Student: What is the target?

Tutor: It is xanthine phosphoribosyltransferase, a purine salvage enzyme, from Alphaproteobacteria.

Student: Here is its sequence: MNKPSTFRETRPVSWQDVHRDSLALAGKLATEGPWHTIAAITRGGMTPAQILAIELGIRHVETIGIASYEGRDQGPPRILKACEGSGEGWLVVDDIVDTGATAEIVRTMLPEACLVAIYVKPDGEPLVDHYVTEIPQDVWIEFPWNQPATKG

And here is the starting design, an 80-residue minibinder: SRRKRKKLRRRARKRIKYLRRKIKKEDSPELEQALSDLEAIYDAVDASINSGDEAQYNRLMQAYVQFLRDYAPYLIRLAQ

A model of the two together, with the target as the first chain:
């Protein structure tokens, strides 16, 4: 989701922040499991999922593609790539959970999966099993992959 | 294992409580009845959980999954 123009604050997050927080998340997850599959919600979930897969020793990696509706009409998010099964033993990873719309889709798709994120906002927090930090609802997180690569 | 099932039961409780907060009785009487039925199944399973009955846990998970499938479009809209 692109940044709405009415946020109170933009909070930048560095690559180092993402790495540190993803390692913290891995520490929480190491005491649970066993985990046999990790699925990244594309695209934002890919970086934390890679870090978690290495730290937890998970070799089976999947992706789940969920995109906003194209065009002028608003509708439910569109599933670009689904996964099948109960979700038992799966970790599903996003970078941040805001309102929880994506989380509800994941719950329907993989009802027994463990859904994790680095950050959550209050509206989405009840739908996430593990996270590192809760962010105020009106704060925009600017991830390093959304920042300009260069200005020079 | 029994420890794993206890953790999954706690996760199910958290989600059912969330649904209770978001779903208003006057919004949909049919949805309210469905949520009440799910809560009754959870309460029955919770009362028996110390017996280690895997069948009761499976019953709860089946009911929970069916609820999500039946009401997915509404639940997604609530979260948007």

Where does it sit?

Tutor: Its first and third helices are modelled against the target helix carrying E104, I105, R107 and T108, and the nearby P126, L127 and D129. All structures and outcomes here come from computation, not measurement.

Student: Each variant makes substitutions in the running best, initially the starting design. How does predicted affinity change with Y18F?

Tutor: It falls sharply. Binder Y18 rests on the target's P126 and L127, whereas the variant cannot be placed reliably. Only a hydroxyl is removed, and the contacts do not explain why that costs so much.

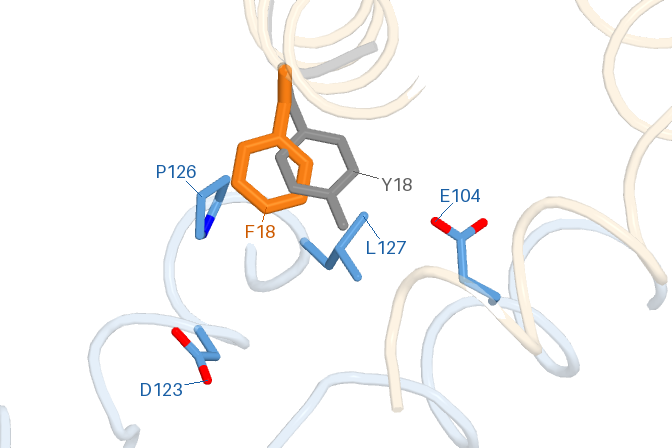
Y18F laid onto the earlier pose near E104, D123, P126 and L127, with the old side chain gray, the new one orange and target residues blue. Each close-up shows one of several predicted models, with close polar atoms joined by dashes; some don't hold up in repeat predictions, and the text doesn't count them.

Student: Are L68M and L75Y likely to reinforce the interaction?

Tutor: No, they likely undermine it badly. In the binder's third helix, L68 lies against target R107 and L75 grazes target E104. With a flexible methionine and a bulky tyrosine there, no dependable pose emerges. Either could be responsible.

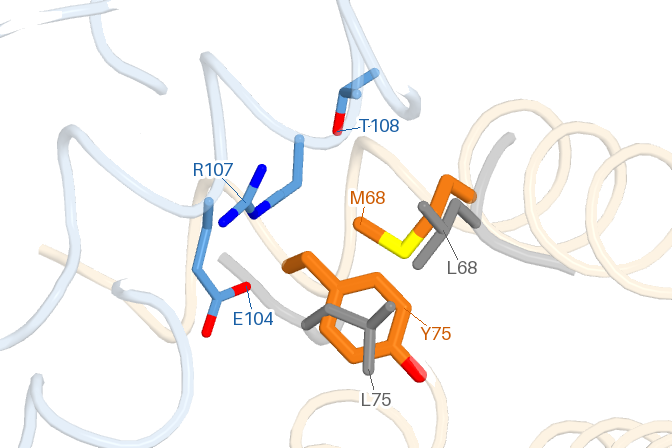
L68M and L75Y with target E104, R107 and T108.

Student: How would you categorise R21K with Y57E?

Tutor: Affinity-reducing, by prediction. Binder R21 only brushes target P126, and binder Y57 only brushes target E112, yet the variant's placement is uncertain. A glutamate near E112 might be repelled, but the pair hides each substitution's effect.

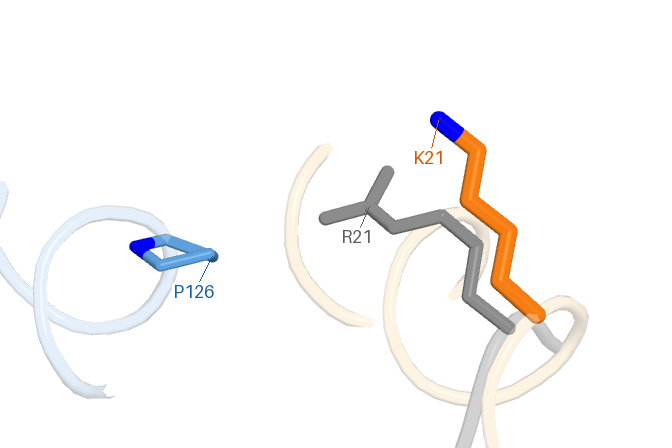
R21K laid onto the earlier pose beside target P126.

Student: Does binding rise after R11L with Y18F?

Tutor: No, it is predicted to drop steeply, with no trustworthy pose. Binder R11 forms a salt bridge with target D129 and a hydrogen bond to the backbone of target A113. Leucine can do neither, though Y18F alone already causes a large fall.

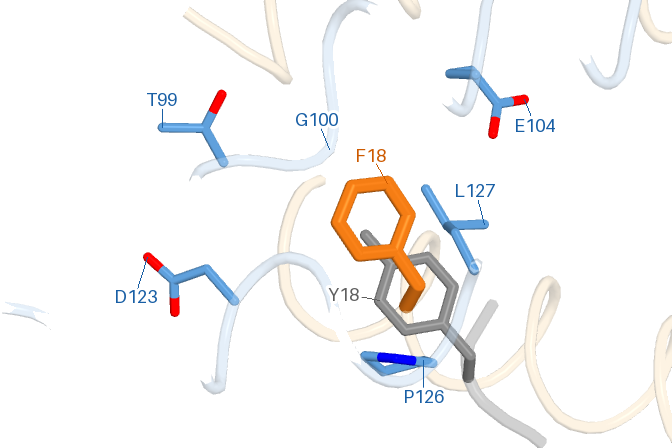
Y18F with target residues including E104, P126 and L127.

Student: What happens to predicted affinity with R11Y and A79Y?

Tutor: It falls a long way, and no convincing arrangement appears. Tyrosine removes the charge that binder R11 offers target D129. Binder A79, in the terminal loop, nestles against target G100 and A101 with a backbone hydrogen bond to T99, so a large ring may also fit poorly there.

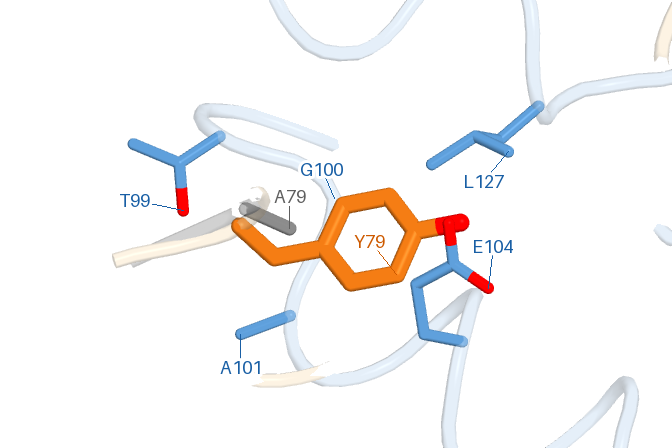
A79Y laid onto the earlier pose near target T99, G100 and A101.

Student: Is the interaction likely to be reinforced by R15F with R21K?

Tutor: Yes, likely greatly reinforced, and this becomes the running best. Binder R15 pairs with target D129 but also presses against the like-charged R107. F15 instead lies on the target's E104, R107 and L127. Binder R21 grazes target P126, while K21 has no lasting contact.

The pose shifts too. Binder L8 meets target E112, R11 packs against target R107, and Y18 hydrogen-bonds to target E104. Binder K14 loses its salt bridge to target E125, Y18 leaves target P126, and V65 leaves target P111. Replacing a repelled charge with a ring that covers the nonpolar parts of target side chains plausibly helps, but this variant cannot separate the two substitutions.

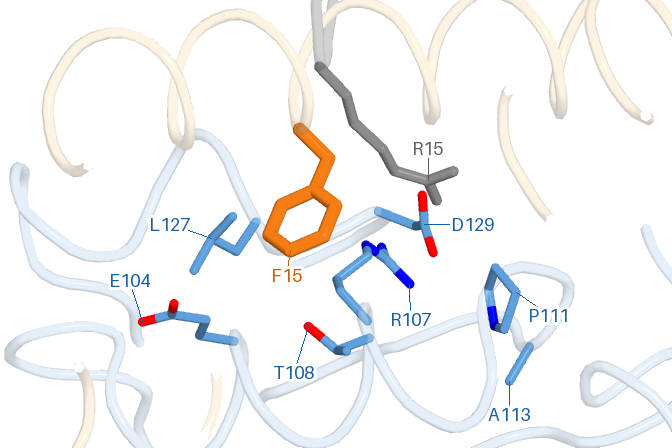
R15F with target residues including E104, R107, L127 and D129.

Student: On that background, how would you categorise Y18F?

Tutor: Affinity-enhancing in the prediction, and it joins R15F and R21K in the running best. F18 gives up the hydrogen bond to target E104 but still lies against E104 and L127. Perhaps in the shifted pose the ring does the useful work, and the hydroxyl does not repay the cost of shedding water. The same substitution hurts the starting design, so its value depends on its surroundings.

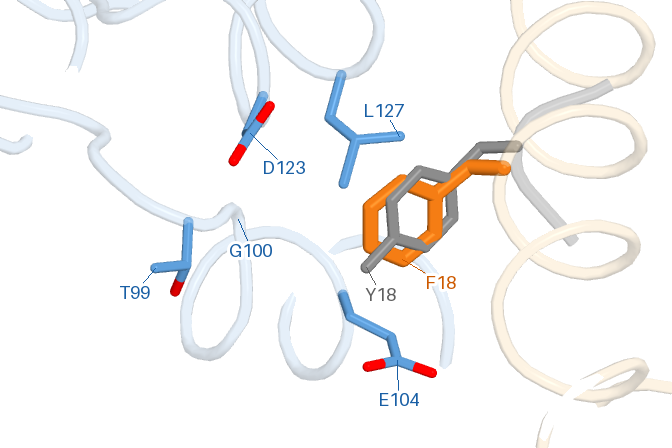
Y18F with target residues including E104, D123 and L127.

Student: Does binding rise after K22R with L75F?

Tutor: No, modelled binding falls heavily. Binder R22 keeps the salt bridge to target E104 but loses the packing K22 provides. Binder L75 fits against target E104, I105 and T108, whereas F75 reaches only E104. Elsewhere, binder Y57 gains a hydrogen bond to target E112 and A79 touches target A101, while K4 loses its salt bridge to target E88. Poorer packing at either substituted position could account for the fall.

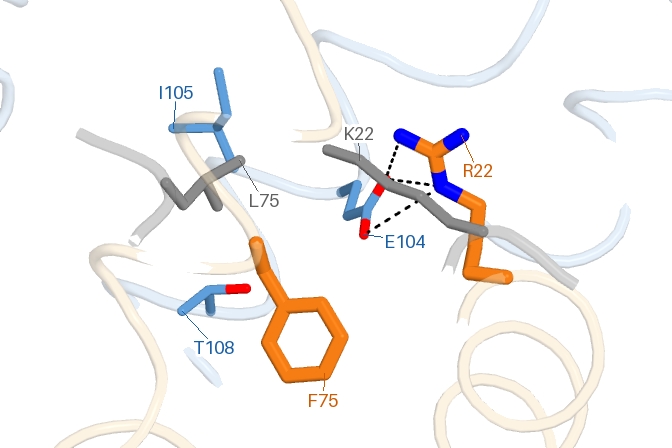
L75F and K22R with target E104, I105 and T108.

Student: How does predicted affinity respond to A72L?

Tutor: It drops sharply. Binder A72 just reaches target T108 and M109. Leucine packs against both, but the binder shifts. Despite new contacts elsewhere, binder F15 leaves target L127, I76 leaves target M109, and R11 loses its hydrogen bond to the target's E112 backbone. The larger side chain seems to act as a wedge.

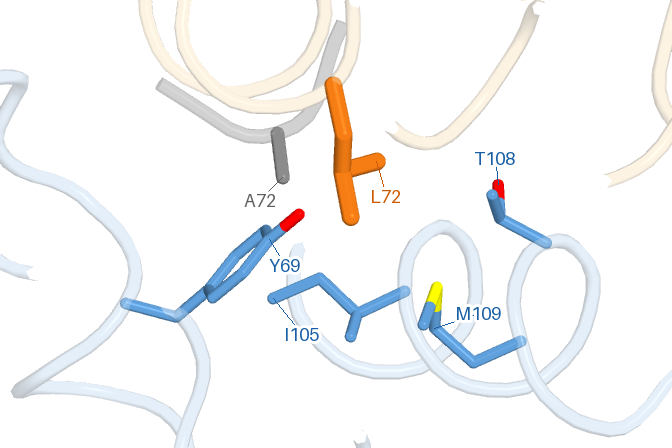
A72L, with the old binder laid onto the new pose, near target Y69, I105, T108 and M109.

Student: Would E32R with A72L be likely to reinforce the interaction?

Tutor: No, likely to undermine it. Position 32, in the binder's second helix, has no sustained target contact as either residue. The binder adopts a different pose, with L72 on target E104 and L127 instead of near T108 and M109. That again suggests leucine is hard to accommodate in the running best's arrangement.

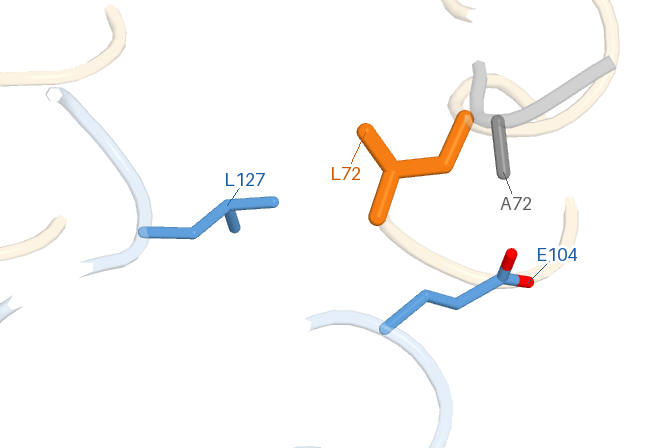
A72L, with the old binder laid onto the new pose, near target E104 and L127.

Student: Which category does F15M belong in?

Tutor: It is predicted to be affinity-reducing. Binder F15 spans target E104, R107 and L127, but methionine retains only L127. As the pose shifts, binder R10 gains a salt bridge to target D129, while L8 leaves target E112, F18 leaves target E104, and K7 loses its salt bridge to target E32. A broad, flat ring appears to suit this spot better than a flexible hydrophobic chain.

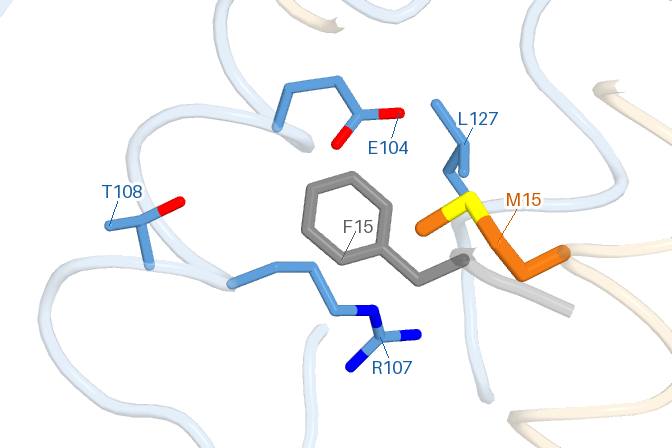
F15M with target E104, R107, T108 and L127.

Student: Does binding go up after M61R?

Tutor: No, it is expected to go down markedly. Binder M61 has no persistent target contact in the running best, while arginine lies against target E112 and forms a salt bridge with it. That looks favorable, so the contacts leave the loss unexplained.

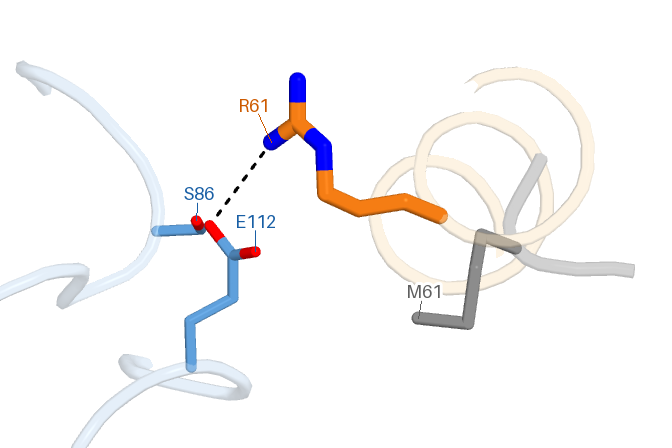
M61R with target S86 and E112.

Student: Describe the change in predicted affinity from R11Y with L75Y.

Tutor: It falls steeply, leaving no reliable pose. Although close to the like-charged target R107, binder R11 packs against it, pairs with target D129, and hydrogen-bonds to the target backbone at E112 and A113. Tyrosine is unlikely to reproduce that network. The other substitution removes binder L75 from target E104, I105 and T108, so both are suspects.

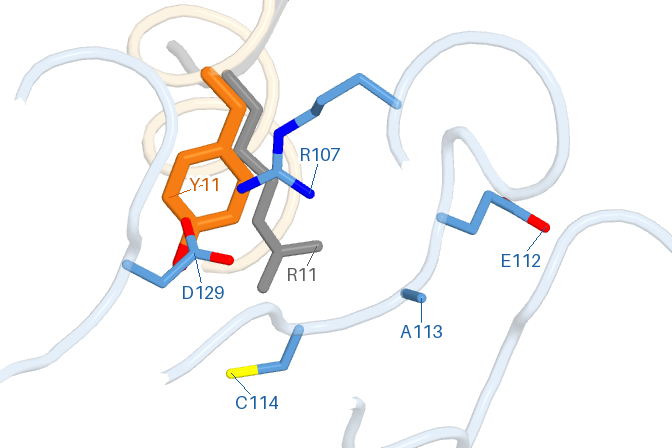
R11Y laid onto the earlier pose near target R107, E112, A113 and D129.

Student: Is F15E likely to reinforce the interaction?

Tutor: No, it likely undermines it severely, and the binder's position becomes uncertain. Glutamate might seem a partner for target R107, but it removes the ring covering E104, R107 and L127 and brings negative charge near the target's E104 and D129. As with methionine, losing the ring's broad surface probably matters.

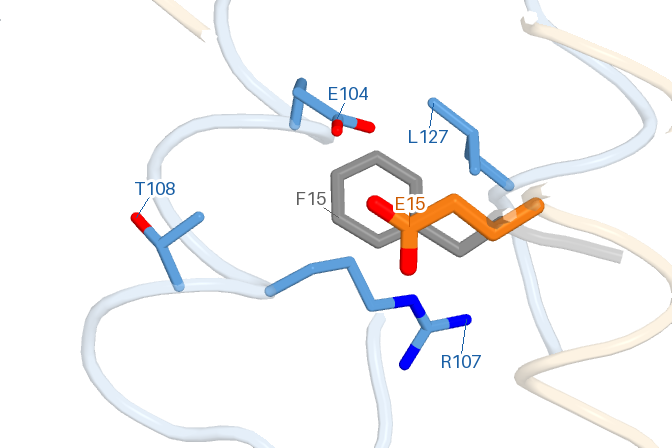
F15E with target E104, R107, T108 and L127.

Student: How would you categorise F18M?

Tutor: Strongly affinity-reducing, as predicted. Binder F18 rests on target E104 and L127, while the methionine variant yields no dependable placement. Hydrophobicity alone seems insufficient here, and the ring's rigid shape may be needed.

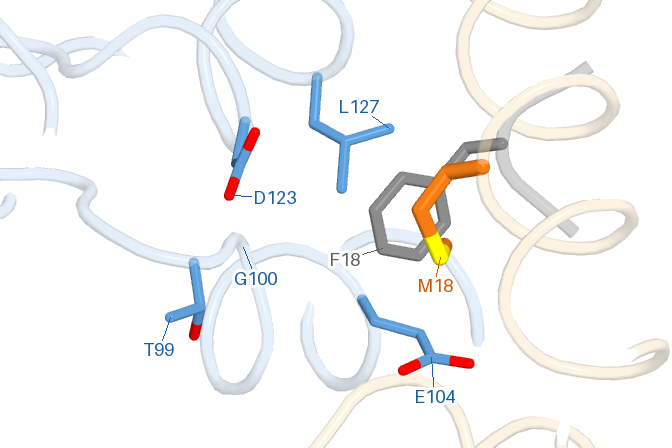
F18M laid onto the earlier pose near target E104, D123 and L127.

Student: Does binding rise after V65R with A72L?

Tutor: No, computed binding falls far. Binder V65 has no regular target contact in the running best, while R65 reaches target S86 and P111. Binder L72 presses on target T108, the pose shifts, and binder I76 again loses target M109. This resembles A72L alone, so the arginine's own effect is unclear.

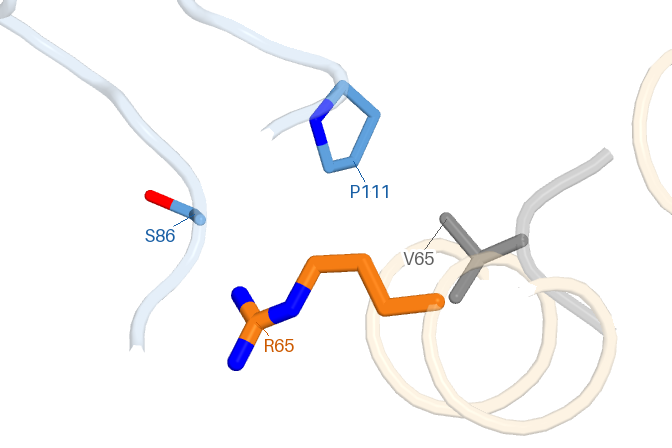
V65R with target S86 and P111.

Student: What does Y64W do to predicted affinity?

Tutor: It lowers it greatly. Binder Y64 only skims target P111, and the tryptophan variant cannot be positioned with confidence. The larger ring may crowd the interface or the binder's own helices, but so light a contact does not settle the cause.

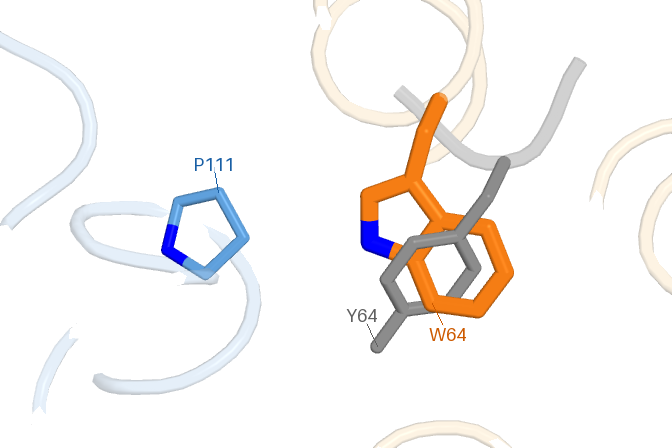
Y64W beside target P111.

Student: Which design is best overall?

Tutor: The one carrying R15F, Y18F and R21K. Its modelled interface is confident, and it is predicted to bind far better than the start.

Its sequence is: SRRKRKKLRRRARKFIKFLRKKIKKEDSPELEQALSDLEAIYDAVDASINSGDEAQYNRLMQAYVQFLRDYAPYLIRLAQ

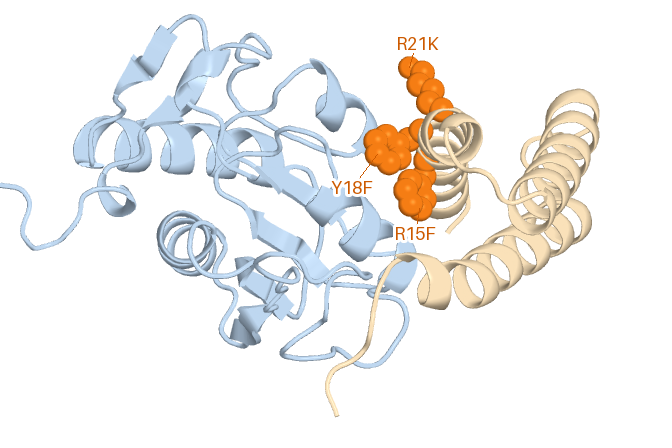
The whole final complex, with the target pale blue, the binder pale orange and side chains that differ from the start as orange spheres.

Student: What does this target want from a binder?

Tutor: On the binder's first helix, the predictions favor phenylalanine at 15 over target E104, R107 and L127. In that pose they also favor phenylalanine at 18, against E104 and L127. Binder R11 bonds to target D129 and the nearby backbone, while K4, K7 and K22 pair with target E88, E32 and E104, respectively.

On the third helix, they favor a small alanine at 72. Binder L68 and L75 pack along the target's T108 region, and Y71 hydrogen-bonds to target E104. In the binder's tail, I76 covers target I79, I105 and M109, while R77 and A79 make backbone hydrogen bonds with the target loop around I79. Keeping R11, K22, L68 and L75 looks prudent, although they are only ever changed in pairs of substitutions.

The predictions argue against methionine at binder positions 15 or 18, glutamate at 15, arginine at 61, tryptophan at 64 and leucine at 72. They favor preserving the fit of the whole interface over adding a local contact.